The starting design was a nanobody of 118 residues, modelled against a DJ-1/PfpI domain-containing protein from Archangiaceae. It sat across several of the target's helices and the loops beside them, touching the surface with all three CDRs and a little of its framework.

Target sequence: MKRFVIVFDNEPADSAPWISGACAASKLHFVDNDAITEVMSKNKEAQKVLLGGGPPGENPKLAPFYKEALEKVAGDKPRVGVYSTSWLLYLGQADGCVLDFAGLEEQRTLGLAKGVTRKQADDYVATYSAKLQDKARKALPAERILVLPVKESVAKKAELAAAFIKKLG

Starting design: QVQLQESGGGLVQAGGSLRLSCAASGTPFRIELMGWYRQAPGKEREFVATITDGGMIVYADSVKGRFTISRDNAKNTVYLQMNSLKPEDTAVYYCAVTESGSDGKEYWGQGTQVTVSS

Folding the sequences together gives this model.
């Protein structure tokens, strides 16, 4: 069965209100990170790959296992919105993605509290968001990628995401 | 540079418990993978437990059911609760992390000694 899949990024913090709202408004079955992680943690072959090294969010050998986990969690739902901390690994099966970088401002603040310089923290936010958008553009056409405004309300983010998703299918 | 500060090691009687902690600092990057390894005298370093920033957990078979790994993402700190300790658990325990955006670079702590007496 072909499945319509929208991948959500919420690096890191306040994803649930706007993502679940976007899913409801665009008729996507919401799959959260915890459901996927539970399946992955019980998969012995995925465990072997994880222990082979490298950052798990970018390890392409893990992608088939995340695909299997999504299939298991989603069942027969034809339209799915998935949030995962390993969202980059879903892009090969995604029909679109919605990115929110508001959480990177929170990471900048945490870094300053842990003693990094302001320049390092500012460079991190700018460089990391650009890097993530570049990775998305390598996996999906630009018209299938939405970057939400950072300074926007939860309700408006959900509305913008839902309108975008409806255009895709 | 990521800096790792391990603590919680010590001497404990067989059957006892210890809790190890490892705090990561010095980076604005998210820590994707945090884990524990151990090395007994004259043996190769071996995997103990690892946890991803999303909560995926893997244990070595030798510690399943006795050890629990957890993490606090706000503090970039990983914990290892070690229960029902055996003399075979005696080793230097090392914290290791992999951060996001670092092309998979691993950072290692200096280690903390755990000694389990019979």
């Amino acid at each position: 069965m072909k499945r319509f899949v929208i991948v959500f990024d919420n690096e890191p913090a306040d994803s649930a209100p706007w993502i679940s709202g976007a899913c409801a408004a665009s008729k996507l079955h919401f799959v959260d990170n915890d459901a996927i992680t539970e399946v992955m943690s019980k998969n012995k072959e995925a465990q072997k790959v994880l222990l082979g090294g490298g950052p798990p969010g970018e390890n392409p050998k893990l992608a088939p296992f995340y695909k299997e986990a999504l299939e298991k969690v989603a069942g027969d739902k034809p339209r799915v919105g998935v949030y995962s901390t390993s969202w980059l690994l879903y892009l090969g099966q995604a029909d679109g993605c919605v990115l929110d970088f508001a959480g990177l401002e929170e990471q900048r603040t945490l870094g300053l509290a842990k003693g990094v310089t302001r320049k390092q923290a500012d460079d991190y936010v700018a460089t990391y968001s650009a890097k993530l958008q570049d990775k998305a553009r390598k996996a999906l056409p630009a018209e299938r990628i939405l970057v939400l405004p950072v300074k926007e309300s939860v309700a408006k983010k959900a509305e913008l995401a839902a309108a975008f998703i409806k255009k895709l299918g | 540079q990521v800096q790792l500060q391990e603590s919680g090691g010590g001497l404990v009687q067989a059957g006892g418990s210890l809790r190890l902690s490892c705090a990561a600092s010095g980076t604005p990057f998210r820590i994707e993978l945090m884990g524990w390894y151990r090395q007994a005298p004259g043996k190769e370093r071996e995997f103990v437990a690892t946890i991803t920033d999303g909560g995926m957990i893997v244990y070595a078979d030798s510690v399943k059911g006795r050890f629990t790994i957890s993490r606090d993402n706000a503090k970039n700190t990983v914990y290892l609760q070690m229960n029902s300790l055996k003399p075979e658990d005696t080793a230097v325990y090392y914290c290791a992390v992999t951060e996001s955006g670092s092309d998979g670079k691993e950072y290692w702590g200096q280690g903390t000694q755990v000694t389990v007496s019979s």

Residues are numbered sequentially along each chain, not by an antibody scheme. In the binder's CDR2, Met56 lay among target Met40, Ala46, Gln47 and Leu50, while the backbones of binder Gly54 and Ile57 hydrogen-bonded to the target nearby. Binder Leu33 and Thr52 both rested on target Leu50 and Pro56. In CDR1, Pro28 and Phe29 leaned on target Tyr124, and binder Arg30 formed a salt bridge with target Glu11. From CDR3, Ser100 reached target Tyr128.

All structures here were predicted, and the effect of each swap was inferred from the computed interface, not measured. Each variant was built on the best design so far, the incumbent, and compared with it.

With M56E and G101D together, predicted binding appeared diminished. The variant could not be placed reliably on the target. Binder Met56 had occupied a largely hydrophobic patch, where a carboxylate would be costly to bury, and Gly101 had only grazed target Glu58 and Lys131. The first swap seemed the likelier cause, but the pair did not separate them.

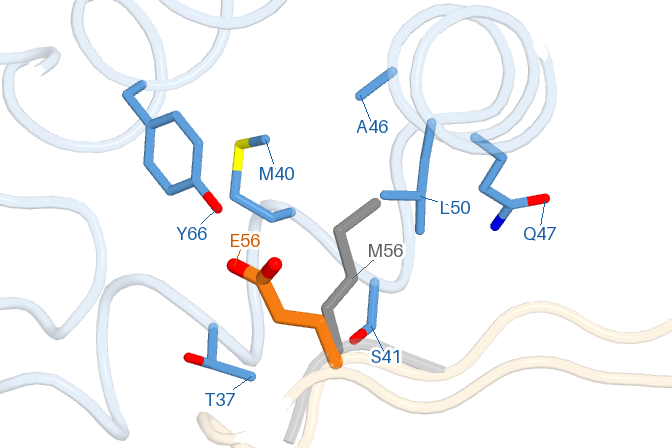
M56E laid onto the earlier pose near target Met40, Ala46, Gln47 and Leu50, with the old side chain gray, the new one orange and target residues blue. In every panel, a dashed line is a polar contact in that particular model; some don't hold up in repeat predictions, and the text doesn't count them.

The P28I variant was predicted to bind about as strongly as the incumbent. Proline had touched target Tyr124, and isoleucine extended that contact to target Gly111, Val116 and Ala121. There was evidently room for a larger nonpolar group, but the wider contact brought no clear gain, and the swap was not kept.

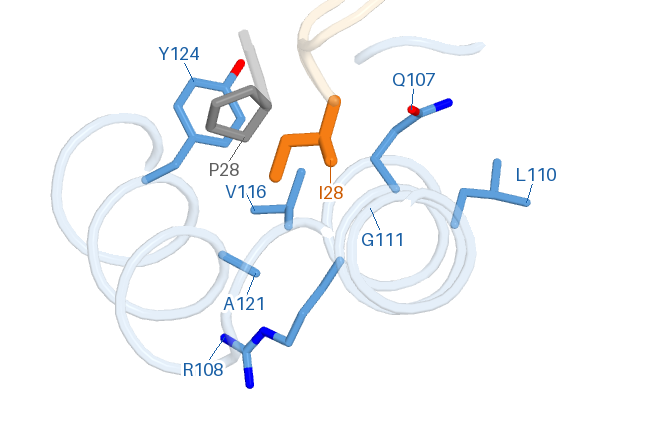
P28I beside target Gly111, Val116, Ala121 and Tyr124.

T52V made the binder's predicted binding worse. Threonine had rested against target Leu50 and Pro56, whereas the valine variant had no dependable pose. The two side chains are nearly the same shape, which suggested that the hydroxyl mattered, perhaps to the conformation of CDR2. The contacts with the target did not explain it.

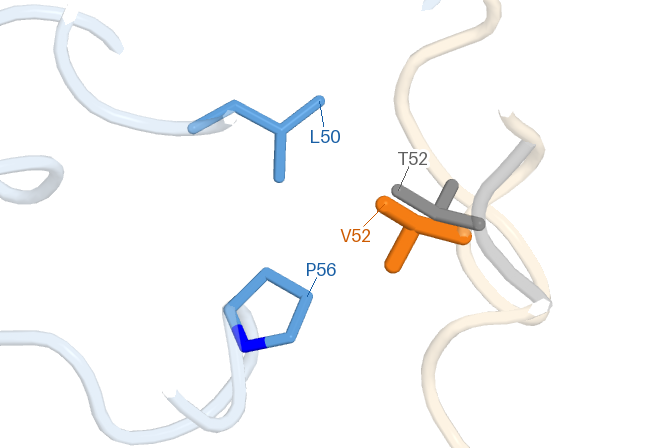
T52V beside target Leu50 and Pro56.

Swapping in E32P and G54Y gave a binder expected to be weaker. Its placement was uncertain. Binder Glu32 had lain against target Pro55 and Pro56, close to the like charge of target Glu58, and the backbone of binder Gly54 had bonded to target Asn33 and Thr37. Proline restricts a backbone and tyrosine needs far more room than glycine, so either could have outweighed any relief of charge repulsion.

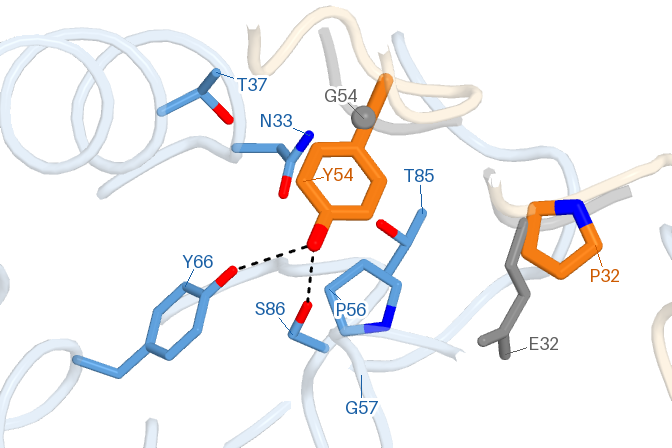
G54Y and E32P with target Asn33, Thr37, Pro56 and Gly57.

In the presence of P28S and T52N, modelled binding appeared reduced. No trustworthy pose emerged. Both swaps put more polar groups at packing sites, serine by target Tyr124 and asparagine by target Leu50 and Pro56. Either might have been responsible, and the starting design remained the incumbent.

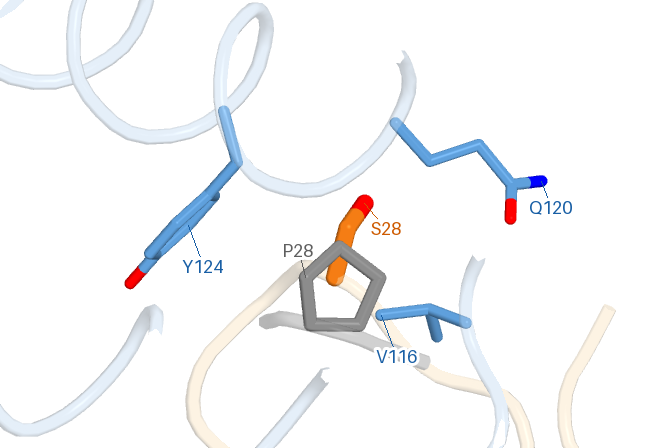
P28S laid onto the earlier pose near target Val116, Gln120 and Tyr124.

The M56F variant was predicted to bind more strongly than the incumbent, and replaced it. Phenylalanine kept methionine's contacts with target Met40, Ala46, Gln47 and Leu50 and added target Ser41. A broad, rigid ring probably filled this patch better than a flexible chain, enough to offset binder Thr98 losing touch with target Pro55.

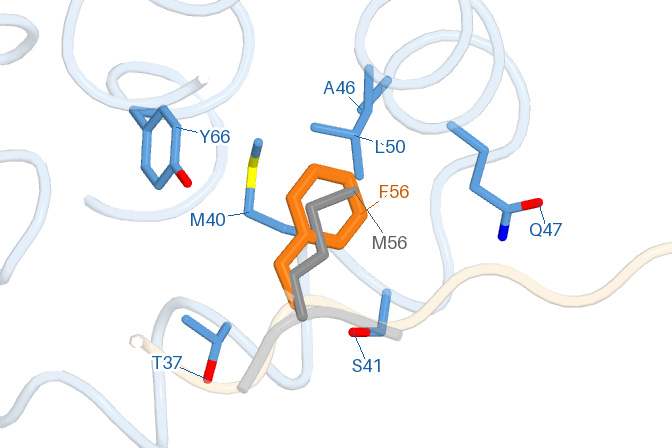
M56F among target Met40, Ser41, Ala46, Gln47 and Leu50.

G54S, made on the new incumbent, worsened computed binding. The glycine backbone had hydrogen-bonded to target Asn33 and Thr37, but serine kept only the bond to Asn33. Glycine can adopt backbone angles that other residues find awkward, and even a small side chain may have nudged this turn out of position.

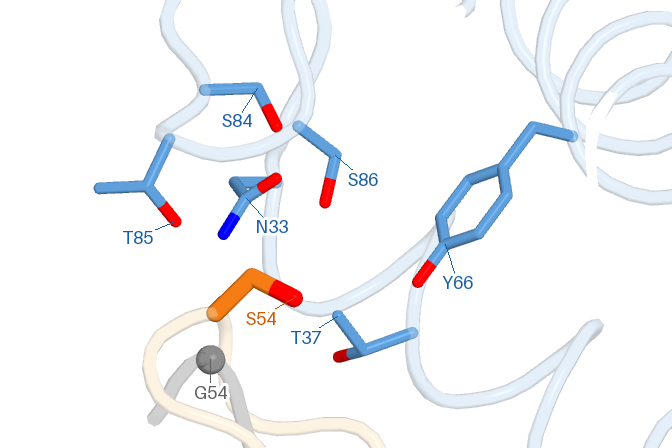
G54S near target Asn33, Thr37 and Thr85.

Swapping in F56Q left a far weaker binder in the prediction. The ring's packing around target Met40 and Leu50 gave way to no reliable arrangement. Glutamine is about as long as methionine, but its amide prefers water or hydrogen-bond partners, so it was probably a poor match for this greasy surface.

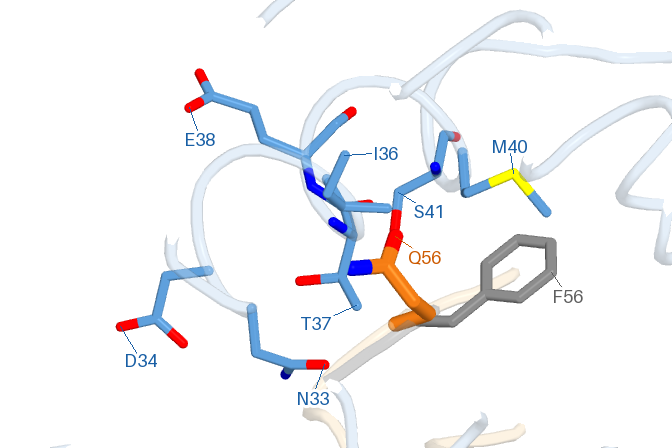
F56Q laid onto the earlier pose near target Thr37, Met40 and Ser41.

With F56V, predicted binding appeared greatly diminished. The complex could not be modelled with confidence. Valine is hydrophobic but short, and it presumably could not span the patch from target Met40 to Leu50 as phenylalanine had. Nonpolar character alone seemed insufficient here.

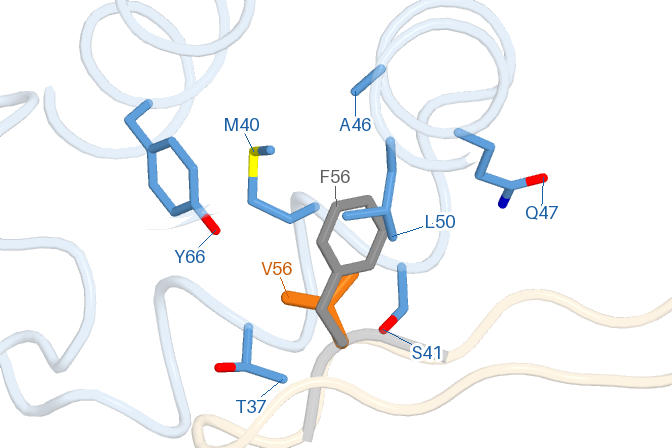
F56V among target Met40, Ala46, Gln47 and Leu50.

The P28D variant was expected to bind far less strongly than the incumbent. Proline had by now been touching target Val116 as well as Tyr124, while aspartate yielded no credible pose. Since isoleucine had been tolerated, the trouble probably lay in bringing a charge to a nonpolar surface, more than in losing proline.

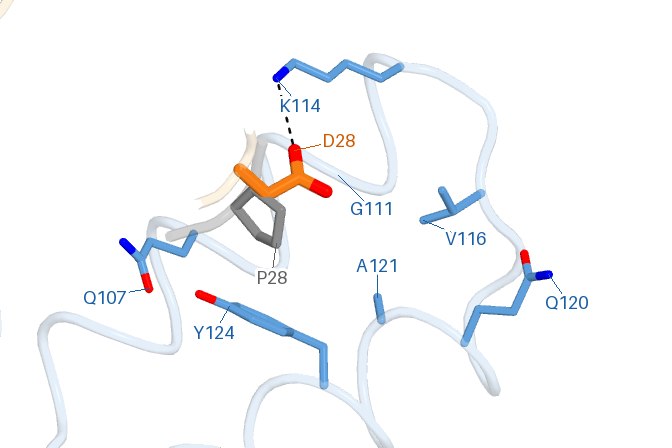
P28D near target Val116, Ala121 and Tyr124.

L33Y made modelled binding much worse. Binder Leu33 had nestled against target Leu50 and Pro56, and with tyrosine the binder's position became uncertain. A longer, rigid side chain with a polar tip may not have fitted a surface already shared with binder Thr52.

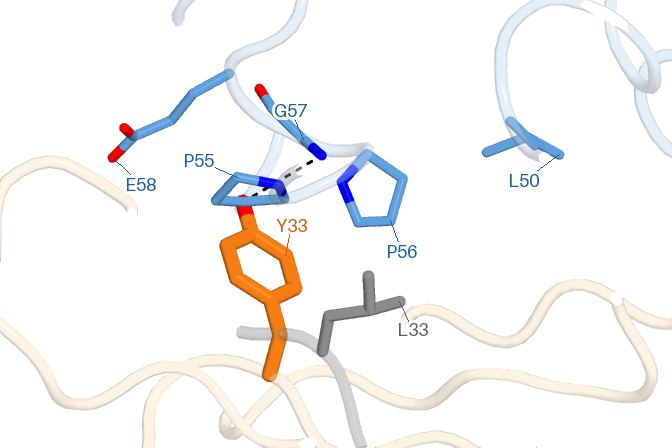
L33Y near target Leu50, Pro55 and Pro56.

Swapping in P28I and F29I together produced a stronger predicted binder, which became the incumbent. Binder Ile28 gave up proline's contact with target Val116 but lay against target Gln107, Ala121 and Tyr124, and its backbone hydrogen-bonded to that glutamine. Binder Ile29 stayed on target Tyr124, while binder Glu32 gained a hydrogen bond to the backbone of target Gly57. CDR1 may have settled differently as a whole. P28I alone had been neutral, but on an earlier background, so neither swap could take sole credit.

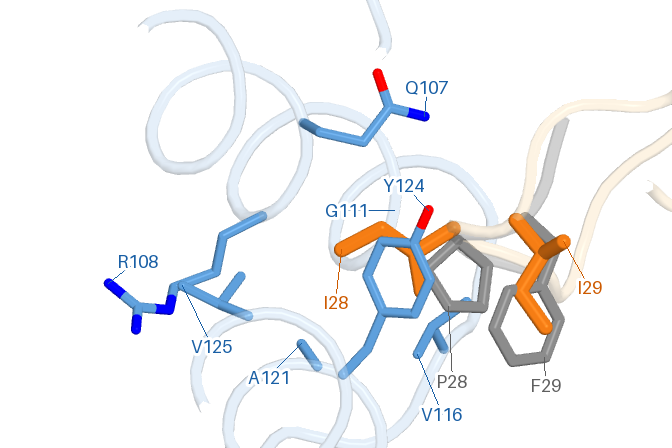
P28I and F29I with target Gln107, Val116, Ala121 and Tyr124.

In the presence of L33I, computed binding appeared sharply reduced. Leucine's contacts with target Leu50 and Pro56 were replaced by no well-defined pose. Isoleucine has the same volume but branches closer to the backbone. Taken with the tyrosine result, this suggested that the site depended on leucine's particular shape.

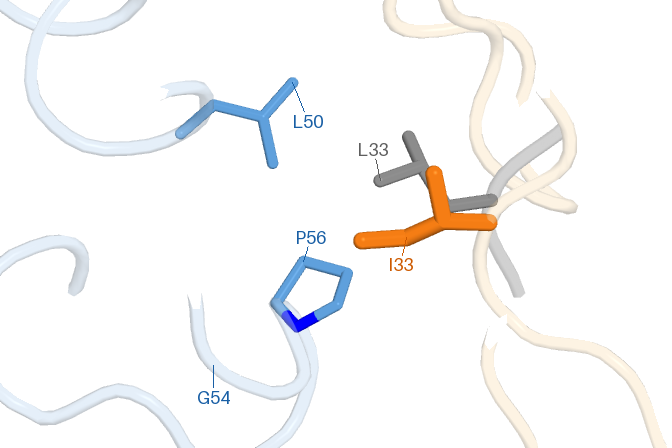
L33I beside the target's Leu50, Gly54 and Pro56.

The F56M variant was predicted to bind far less strongly than the incumbent. Phenylalanine had by then reached target Thr37 as well as its earlier partners, and restoring methionine left the placement unreliable. The direction agreed with M56F, but the effect was larger. Methionine had supported a pose in the starting design, so its adequacy may have depended on the CDR1 sequence.

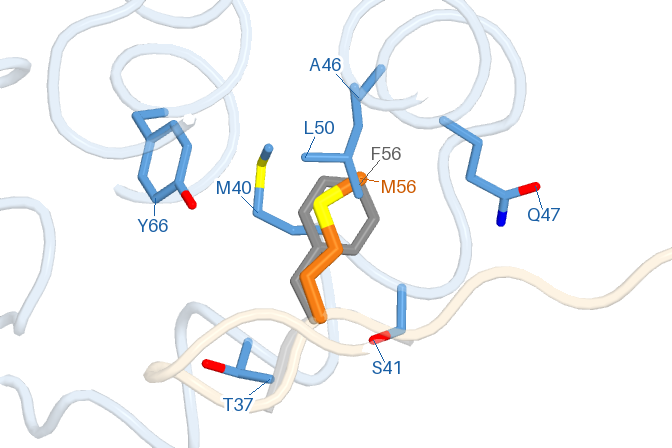
F56M among target Thr37, Met40, Ser41 and Leu50.

F56Y made expected binding far worse. No convincing pose remained, although tyrosine adds only a hydroxyl to the ring. Among target Met40, Ala46 and Leu50, that group may have lacked room or been buried without a partner. Being aromatic did not suffice either.

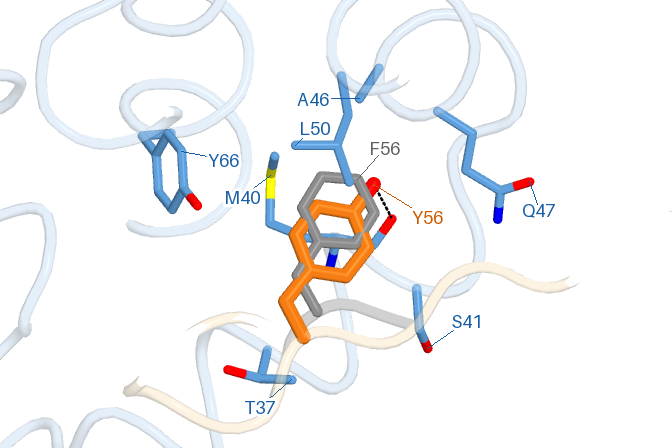
F56Y among target Met40, Ala46, Leu50 and Tyr66.

With F56E swapped in, the binder ended up much weaker by prediction. It could not be positioned with any certainty. Glutamate removed the ring from target Met40 and Leu50 and offered a charge in its place. This single swap supported the earlier suspicion about M56E, without clearing G101D.

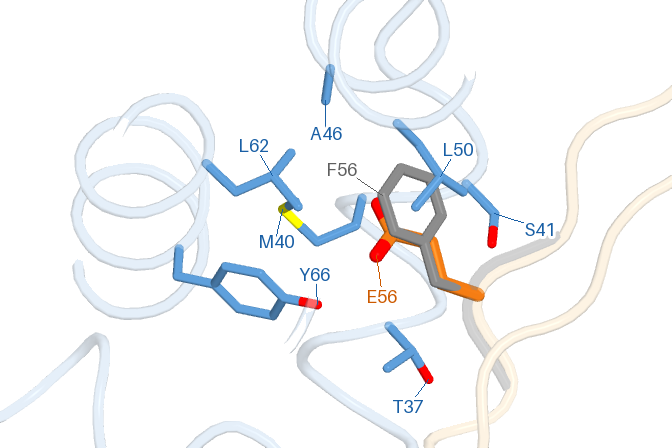
F56E laid onto the earlier pose near target Met40, Ala46, Leu50 and Leu62.

With G55D, modelled binding appeared diminished. Aspartate, like glycine, only brushed target Thr37 and Ser41, and the differences arose elsewhere. Binder Ile57 lost its backbone hydrogen bond to target Ser41, binder Ile29 left target Tyr124, and binder Glu32 came near the like charge of target Glu58. A residue with little direct contact had apparently influenced how the whole binder sat.

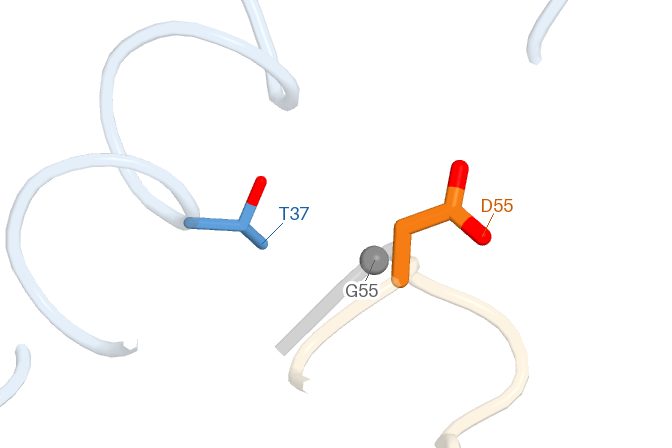
G55D beside target Thr37.

The R30I variant was predicted to bind more strongly than the incumbent, and was kept. Arginine had made a salt bridge with target Glu11 and a hydrogen bond to the backbone of target Thr85. Isoleucine surrendered both, tucking among target Pro12, Leu104, Gln107, Tyr124 and Tyr128, with its backbone bonded to Tyr124. Binder Glu99 also gained a hydrogen bond to that tyrosine, although binder Ile29 lost contact with it and binder Glu32 drew close to target Glu58. Burying nonpolar surface was probably worth more than the salt bridge, whose partners must shed water to pair.

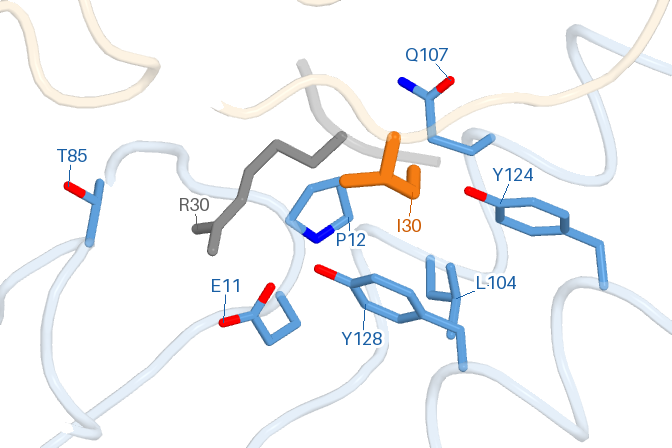
R30I among target Glu11, Pro12, Leu104, Gln107, Tyr124 and Tyr128.

That variant was the best design overall, carrying P28I, F29I, R30I and M56F. Its predicted binding was far better than that of the starting design, although the modelled interface was only moderately confident.

Final design: QVQLQESGGGLVQAGGSLRLSCAASGTIIIIELMGWYRQAPGKEREFVATITDGGFIVYADSVKGRFTISRDNAKNTVYLQMNSLKPEDTAVYYCAVTESGSDGKEYWGQGTQVTVSS

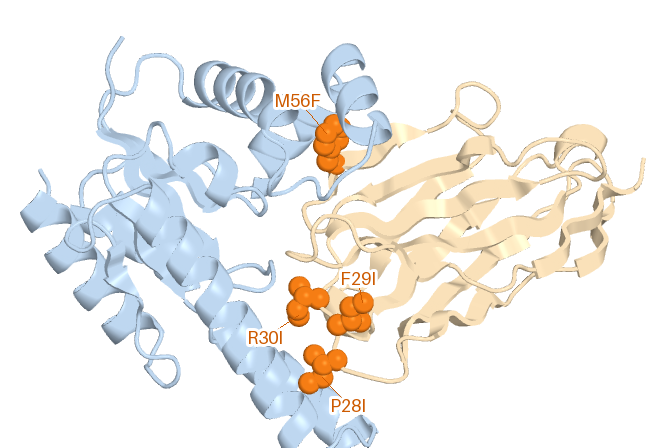
The final complex, with the target pale blue, the binder pale orange and the side chains that differ from the start as orange spheres.

For this target, the predictions favored well-fitted hydrophobic side chains at two patches. One, around target Met40, Ala46 and Leu50, preferred phenylalanine at binder position 56 over every shorter, more flexible, more polar or charged alternative tried. The other, around target Tyr124, preferred isoleucine to arginine at binder position 30 and accepted proline or isoleucine at 28. Binder Ile29 arrived as part of a pair and ended without a clear contact, so its own value remained uncertain.

Between those patches, the predictions favored keeping binder Leu33 and Thr52 against target Pro56, since even close relatives fared worse. They also favored glycine at binder positions 54 and 55, which preserved the CDR2 backbone bonds to target Asn33, Thr37 and Ser41. The things to avoid in the binder were negative charge at 28 or 56, side chains on that glycine turn, and the assumption that a chemically similar residue would fit the same space.